The target was a MoaD/ThiS family protein from Bacillota.

Target sequence: MISIELALFATLRIYNPNGESSEPFKMQVPEGSTVAYLLETLKIPPGESKQVFINSCRQELDYVLQEGERVAVFPPIAGG

Starting binder: SDEFRRMLLRLLGPESEAEFDRAADREVERLRRRGRLRRMMDYLQRLADRLPPDSGFPEFVRELQRREPGEERAVRGLILYMWLNRGFFRRLLQ

All structures and binding effects here were inferred by computation, and none was observed experimentally.

## Design 1: P14H, E63D

Predicted binding for the P14H/E63D variant was far stronger than for the starting binder. Position 14, in a loop, had no steady target contact either way. In helix 4, the shorter D63 still lay against target F9 but no longer sat near the like-charged target E5. Less repulsion may have helped, though the changes were not separated. This became the baseline.

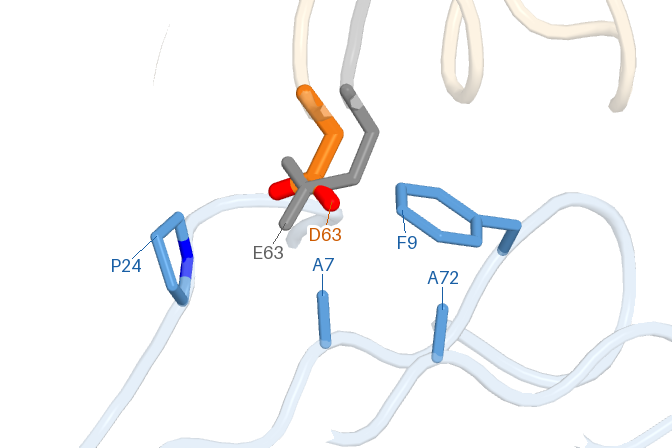
E63D near target A7, F9, P24 and A72, with the old side chain gray, the new one orange and target residues blue. The close-ups each come from a single predicted structure, whose polar contacts are dashed; only those that persist from model to model count as bonds in the text.

## Design 2: L64V, L92F

L64V with L92F was a probable impairment. The smaller V64 lost leucine's faint contact with target S56, while position 92 made no steady contact before or after. Nearby, binder R67 lost its backbone hydrogen bonds with target E5 and R70. The baseline stayed.

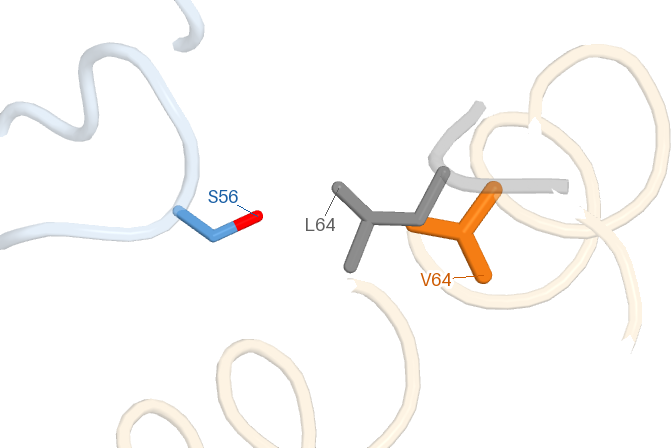
L64V beside target S56.

## Design 3: E59L, F60G

The E59L/F60G variant probably bound far less strongly, and could not be placed reliably on the target. Binder E59 had formed a salt bridge with target R13 and a hydrogen bond to the A10 backbone, neither possible for a leucine side chain. Glycine removed the ring that had rested on target F53 and F74, and may also have loosened helix 4. Neither change was kept.

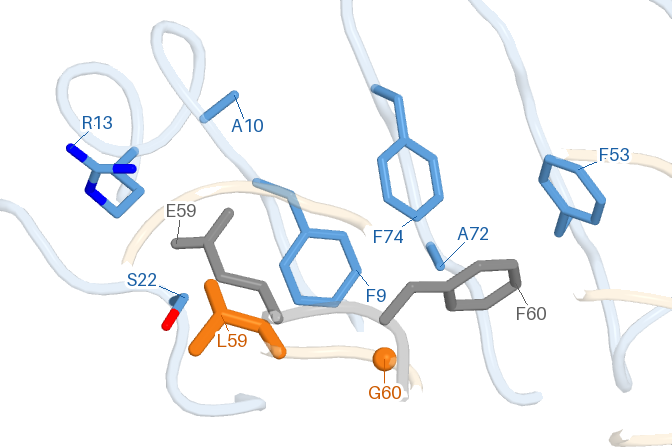
E59L and F60G laid onto the baseline pose, with target F9, R13, F53 and F74.

## Design 4: R5E, L64V, L80A

Carrying R5E, L64V and L80A, the binder was predicted to be much stronger than the baseline. Binder position 5 had no steady target contact, and position 64 only grazed target S56 with either residue. In helix 5, L80 had pressed against target F53 and R58, which alanine merely brushed. These contacts did not explain the gain. All three changes entered the baseline.

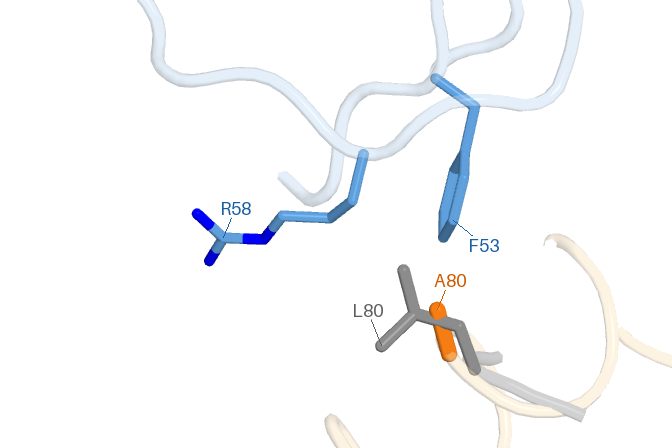
L80A beside target F53 and R58.

## Design 5: R67K, R73E

Following R67K and R73E, the target was expected to be bound far worse than by the baseline. K67 retained the salt bridge to target E5 but lost the backbone hydrogen bond with target R70. E73 gave up arginine's hydrogen bond to the target N55 backbone and only skimmed S56. Those losses may have outweighed relief from repulsion with target R70. Both were dropped.

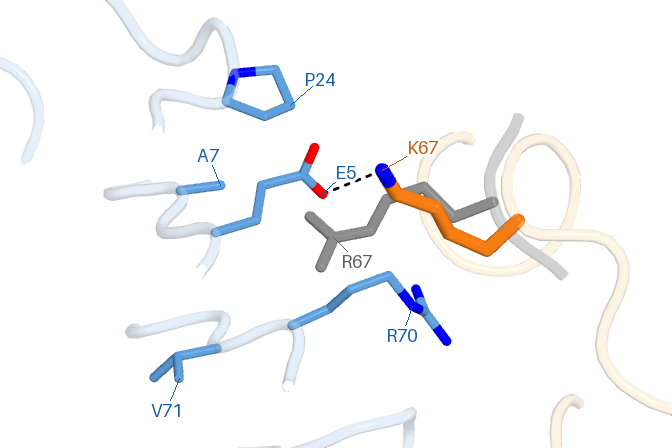
R67K near target E5, P24 and R70.

## Design 6: E59F, F60L

Modelled binding for the E59F/F60L variant was far below the baseline, with no dependable bound structure. Phenylalanine could not reproduce E59's polar links to target R13 and A10, and leucine offered no aromatic face to target F53 and F74. As in design 3, either loss could have been responsible. The baseline stood.

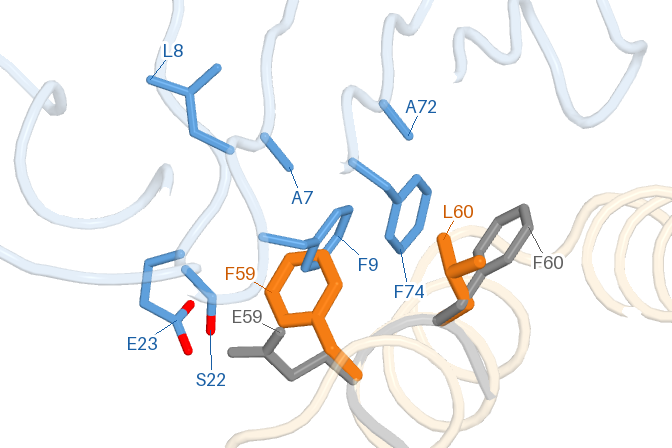
E59F and F60L laid onto the baseline pose, with target F9, S22, E23 and F74.

## Design 7: G56I, N85V

G56I with N85V was probably a large impairment. Binder G56 had hardly reached target A10 and F74, whereas isoleucine settled against both and P75. V85 lay against target I77 and A78 but lost asparagine's hydrogen bonds to Q51 and the I77 backbone. Binder E59 also lost its bond to target A10. Added nonpolar contact apparently did not repay these losses, and neither change stayed.

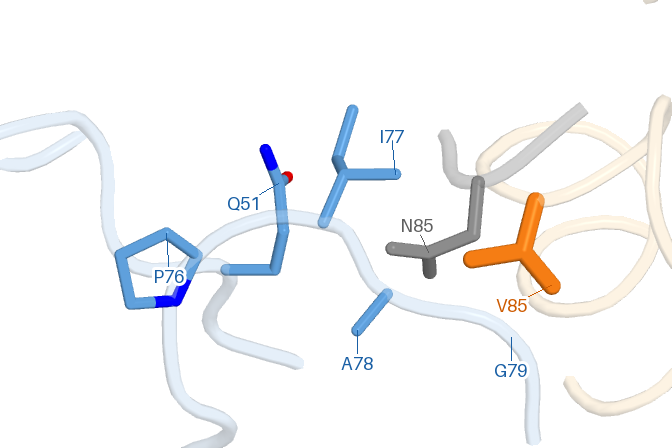
N85V among target Q51, I77 and A78.

## Design 8: R67M, N85D

The R67M/N85D variant probably bound much more weakly, and its position on the target was uncertain. Methionine removed the charge that had paired with target E5. Aspartate resembles asparagine in shape but lacks the amide donor that presumably bonded to the target I77 backbone. The baseline was retained.

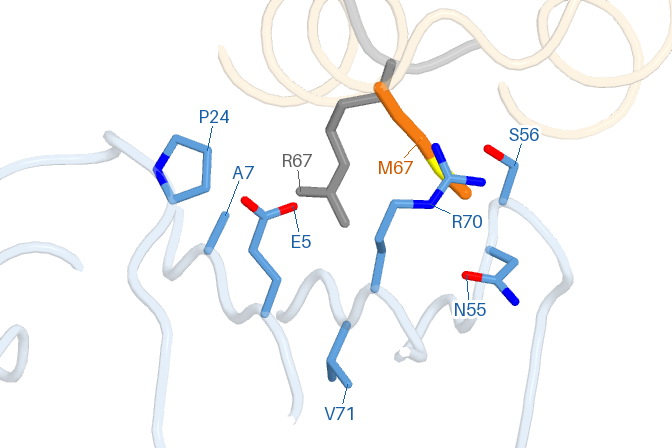
R67M laid onto the baseline pose, with target E5, P24 and R70.

## Design 9: E68Q, L84N

With E68Q and L84N, the binder was likely far weaker than the baseline. E68, in the loop between helices 4 and 5, had touched target S56 and formed a salt bridge with R70. Neutral glutamine held neither contact. N84 gained hydrogen bonds with target Q51 and R58 but lost leucine's contact with F53, perhaps a poor trade beside an aromatic ring. Both were discarded.

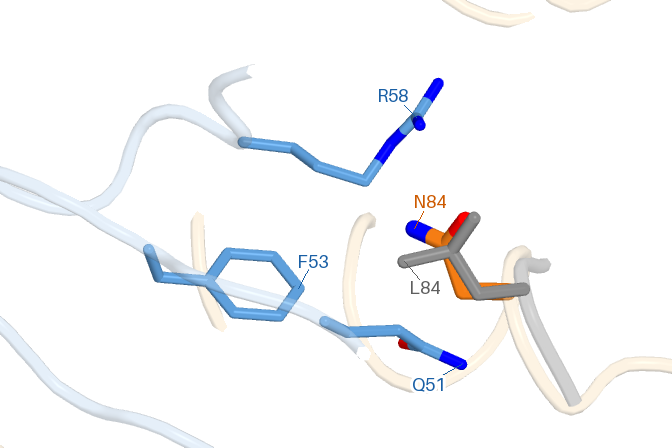
L84N with target Q51, F53 and R58.

## Design 10: R67H, E68D, F88T

After R67H, E68D and F88T, predicted binding fell far below the baseline. H67 stayed against target R70 but lost the salt bridge to target E5. D68 kept its charge yet made no steady contact, suggesting that reach mattered too. T88 only brushed target I77, which phenylalanine had covered. None was carried forward.

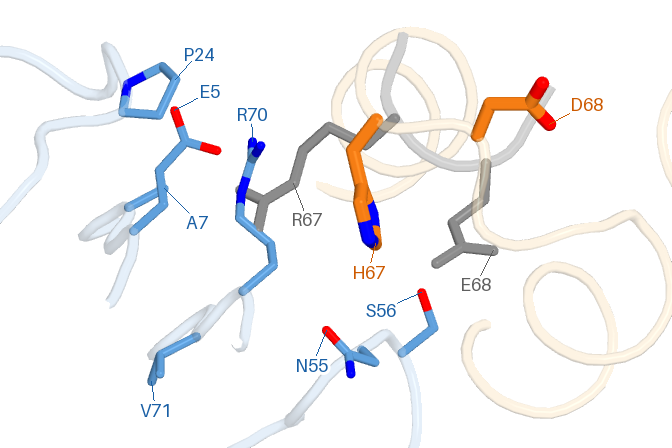
R67H and E68D near target E5, S56 and R70.

## Design 11: E68W, R91L

Binding for the E68W/R91L variant seemed far weaker than for the baseline in the model. Tryptophan spread over target I54, N55, S56 and R70 but could not form the salt bridge. L91 lost arginine's hydrogen bond to the target G79 backbone. Broader contact apparently did not make up for the two polar links, so the baseline stayed.

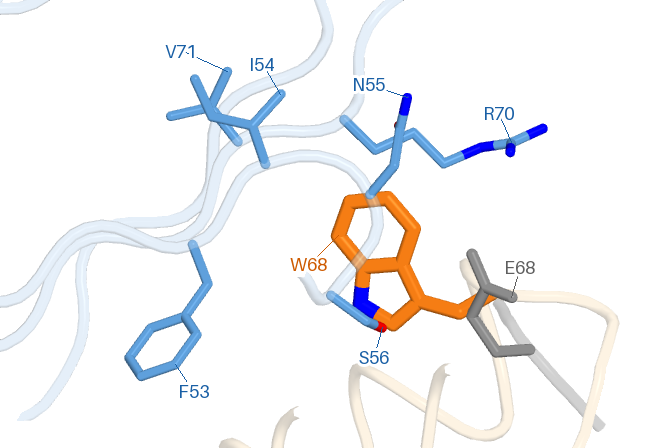
W68 from the E68W change, beside target I54, N55, S56 and R70.

## Design 12: V64L, L92F

V64L with L92F was a probable improvement. The restored leucine rested against target S56, which valine had only grazed, and binder A80 settled against target F53. F92 again made no steady contact. Since L92F also accompanied valine in design 2, leucine's reach was a plausible contributor, although it was never tested alone. This became the baseline.

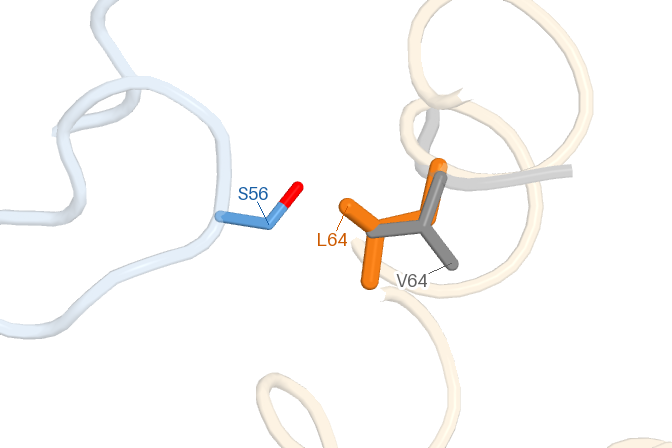
V64L beside target S56.

## Design 13: F60M, L84F

The F60M/L84F variant probably bound far less strongly, and no trustworthy complex emerged. Both original residues had leaned on target F53. Methionine removed the ring that also met target F74, while phenylalanine may have crowded leucine's place among target Q51, F53 and R58. Neither was kept.

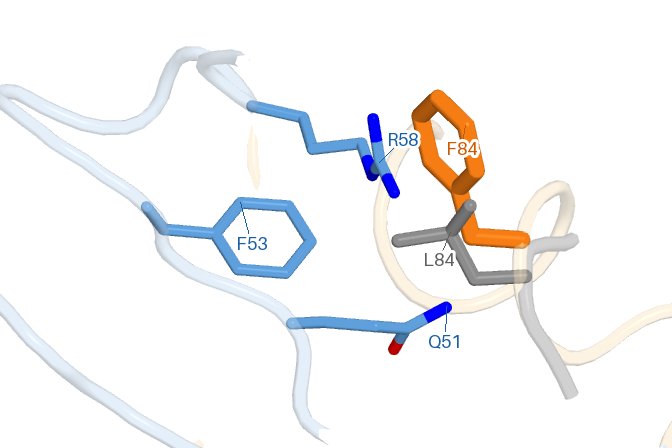
L84F with target Q51, F53 and R58.

## Design 14: E68K, Y81F

Carrying E68K and Y81F, the binder was predicted to be much weaker than the baseline. Lysine reversed the charge near target R70 and lost the contacts with it and S56. F81 preserved tyrosine's contacts with target F53, F74 and I77. That made position 68 the likelier cause, though the missing hydroxyl could have mattered. Both were dropped.

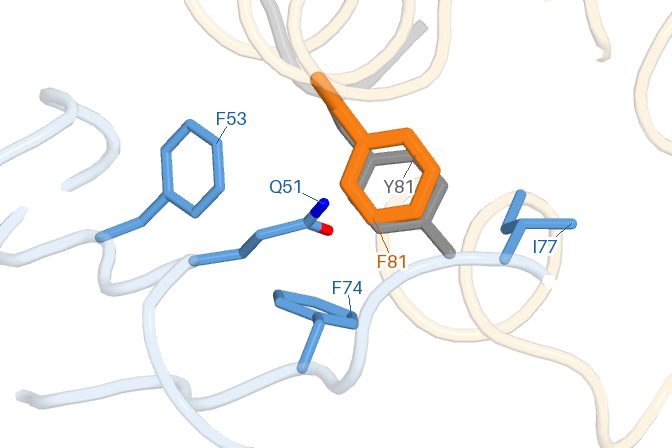
Y81F among target Q51, F53, F74 and I77.

## Design 15: E68M, F88I

Following E68M and F88I, the target was expected to be bound far worse, and the binder's placement was unreliable. Methionine could replace neither glutamate's salt bridge to target R70 nor its hydrogen bond to S56. Isoleucine offered target I77 less surface than phenylalanine had. The baseline stood.

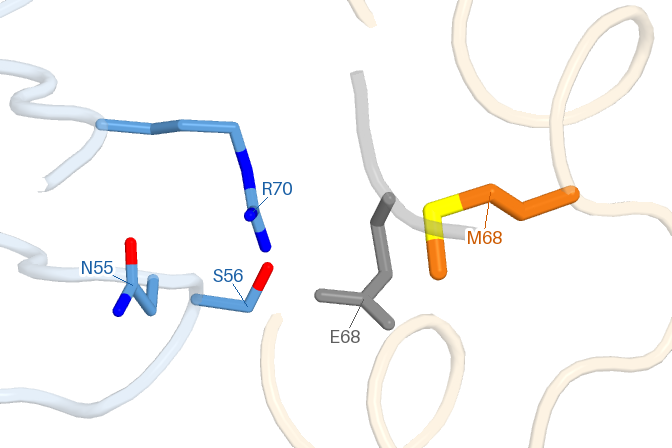
E68M laid onto the baseline pose, with target N55, S56 and R70.

## Design 16: R67I, R86N

Predicted binding for the R67I/R86N variant was far below the baseline, without a credible bound arrangement. Binder R67 had formed a salt bridge with target E5 and hydrogen bonds to the E5 and V71 backbones, all beyond isoleucine's chemistry. R86 had only brushed target G80, so position 67 seemed the greater loss. Neither change was kept.

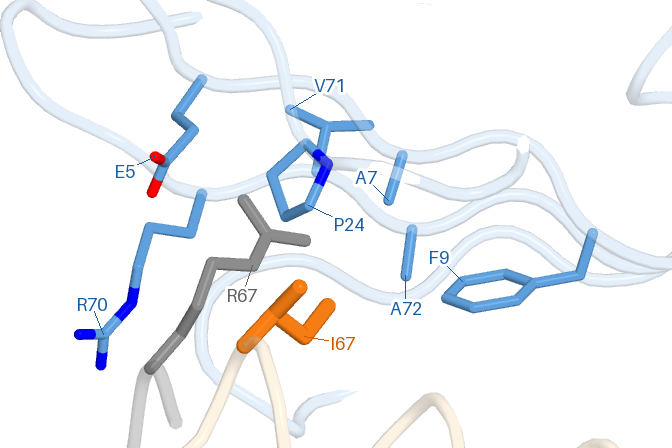
R67I near target E5, P24, R70 and V71.

## Final design

Design 12 was the best overall, with far stronger predicted binding than the start. It carried R5E, P14H, E63D, L80A and L92F.

Final binder: SDEFERMLLRLLGHESEAEFDRAADREVERLRRRGRLRRMMDYLQRLADRLPPDSGFPEFVRDLQRREPGEERAVRGLIAYMWLNRGFFRRFLQ

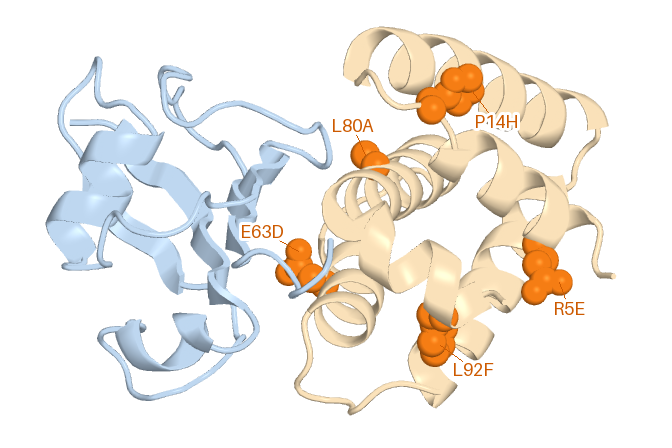
The final complex, with the target pale blue, the binder pale orange and side chains differing from the start as orange spheres.

The predictions favored a nonpolar core: binder F60 and Y81 against target F53 and F74, L84 against F53, and Y81, F88 and F89 around I77. Around it they favored long charged side chains, with binder E59 meeting target R13, R67 meeting target E5 and E68 meeting target R70. Binder N85 supplied an amide for target Q51 and the I77 backbone. The best model also had a short acid at 63, leucine at 64 and alanine at 80.

Because changes always came in groups, each preference remained an inference. The predictions argued against neutralizing, shortening or reversing those charges, trading polar links for nonpolar bulk, and removing the rings at 60 and 88.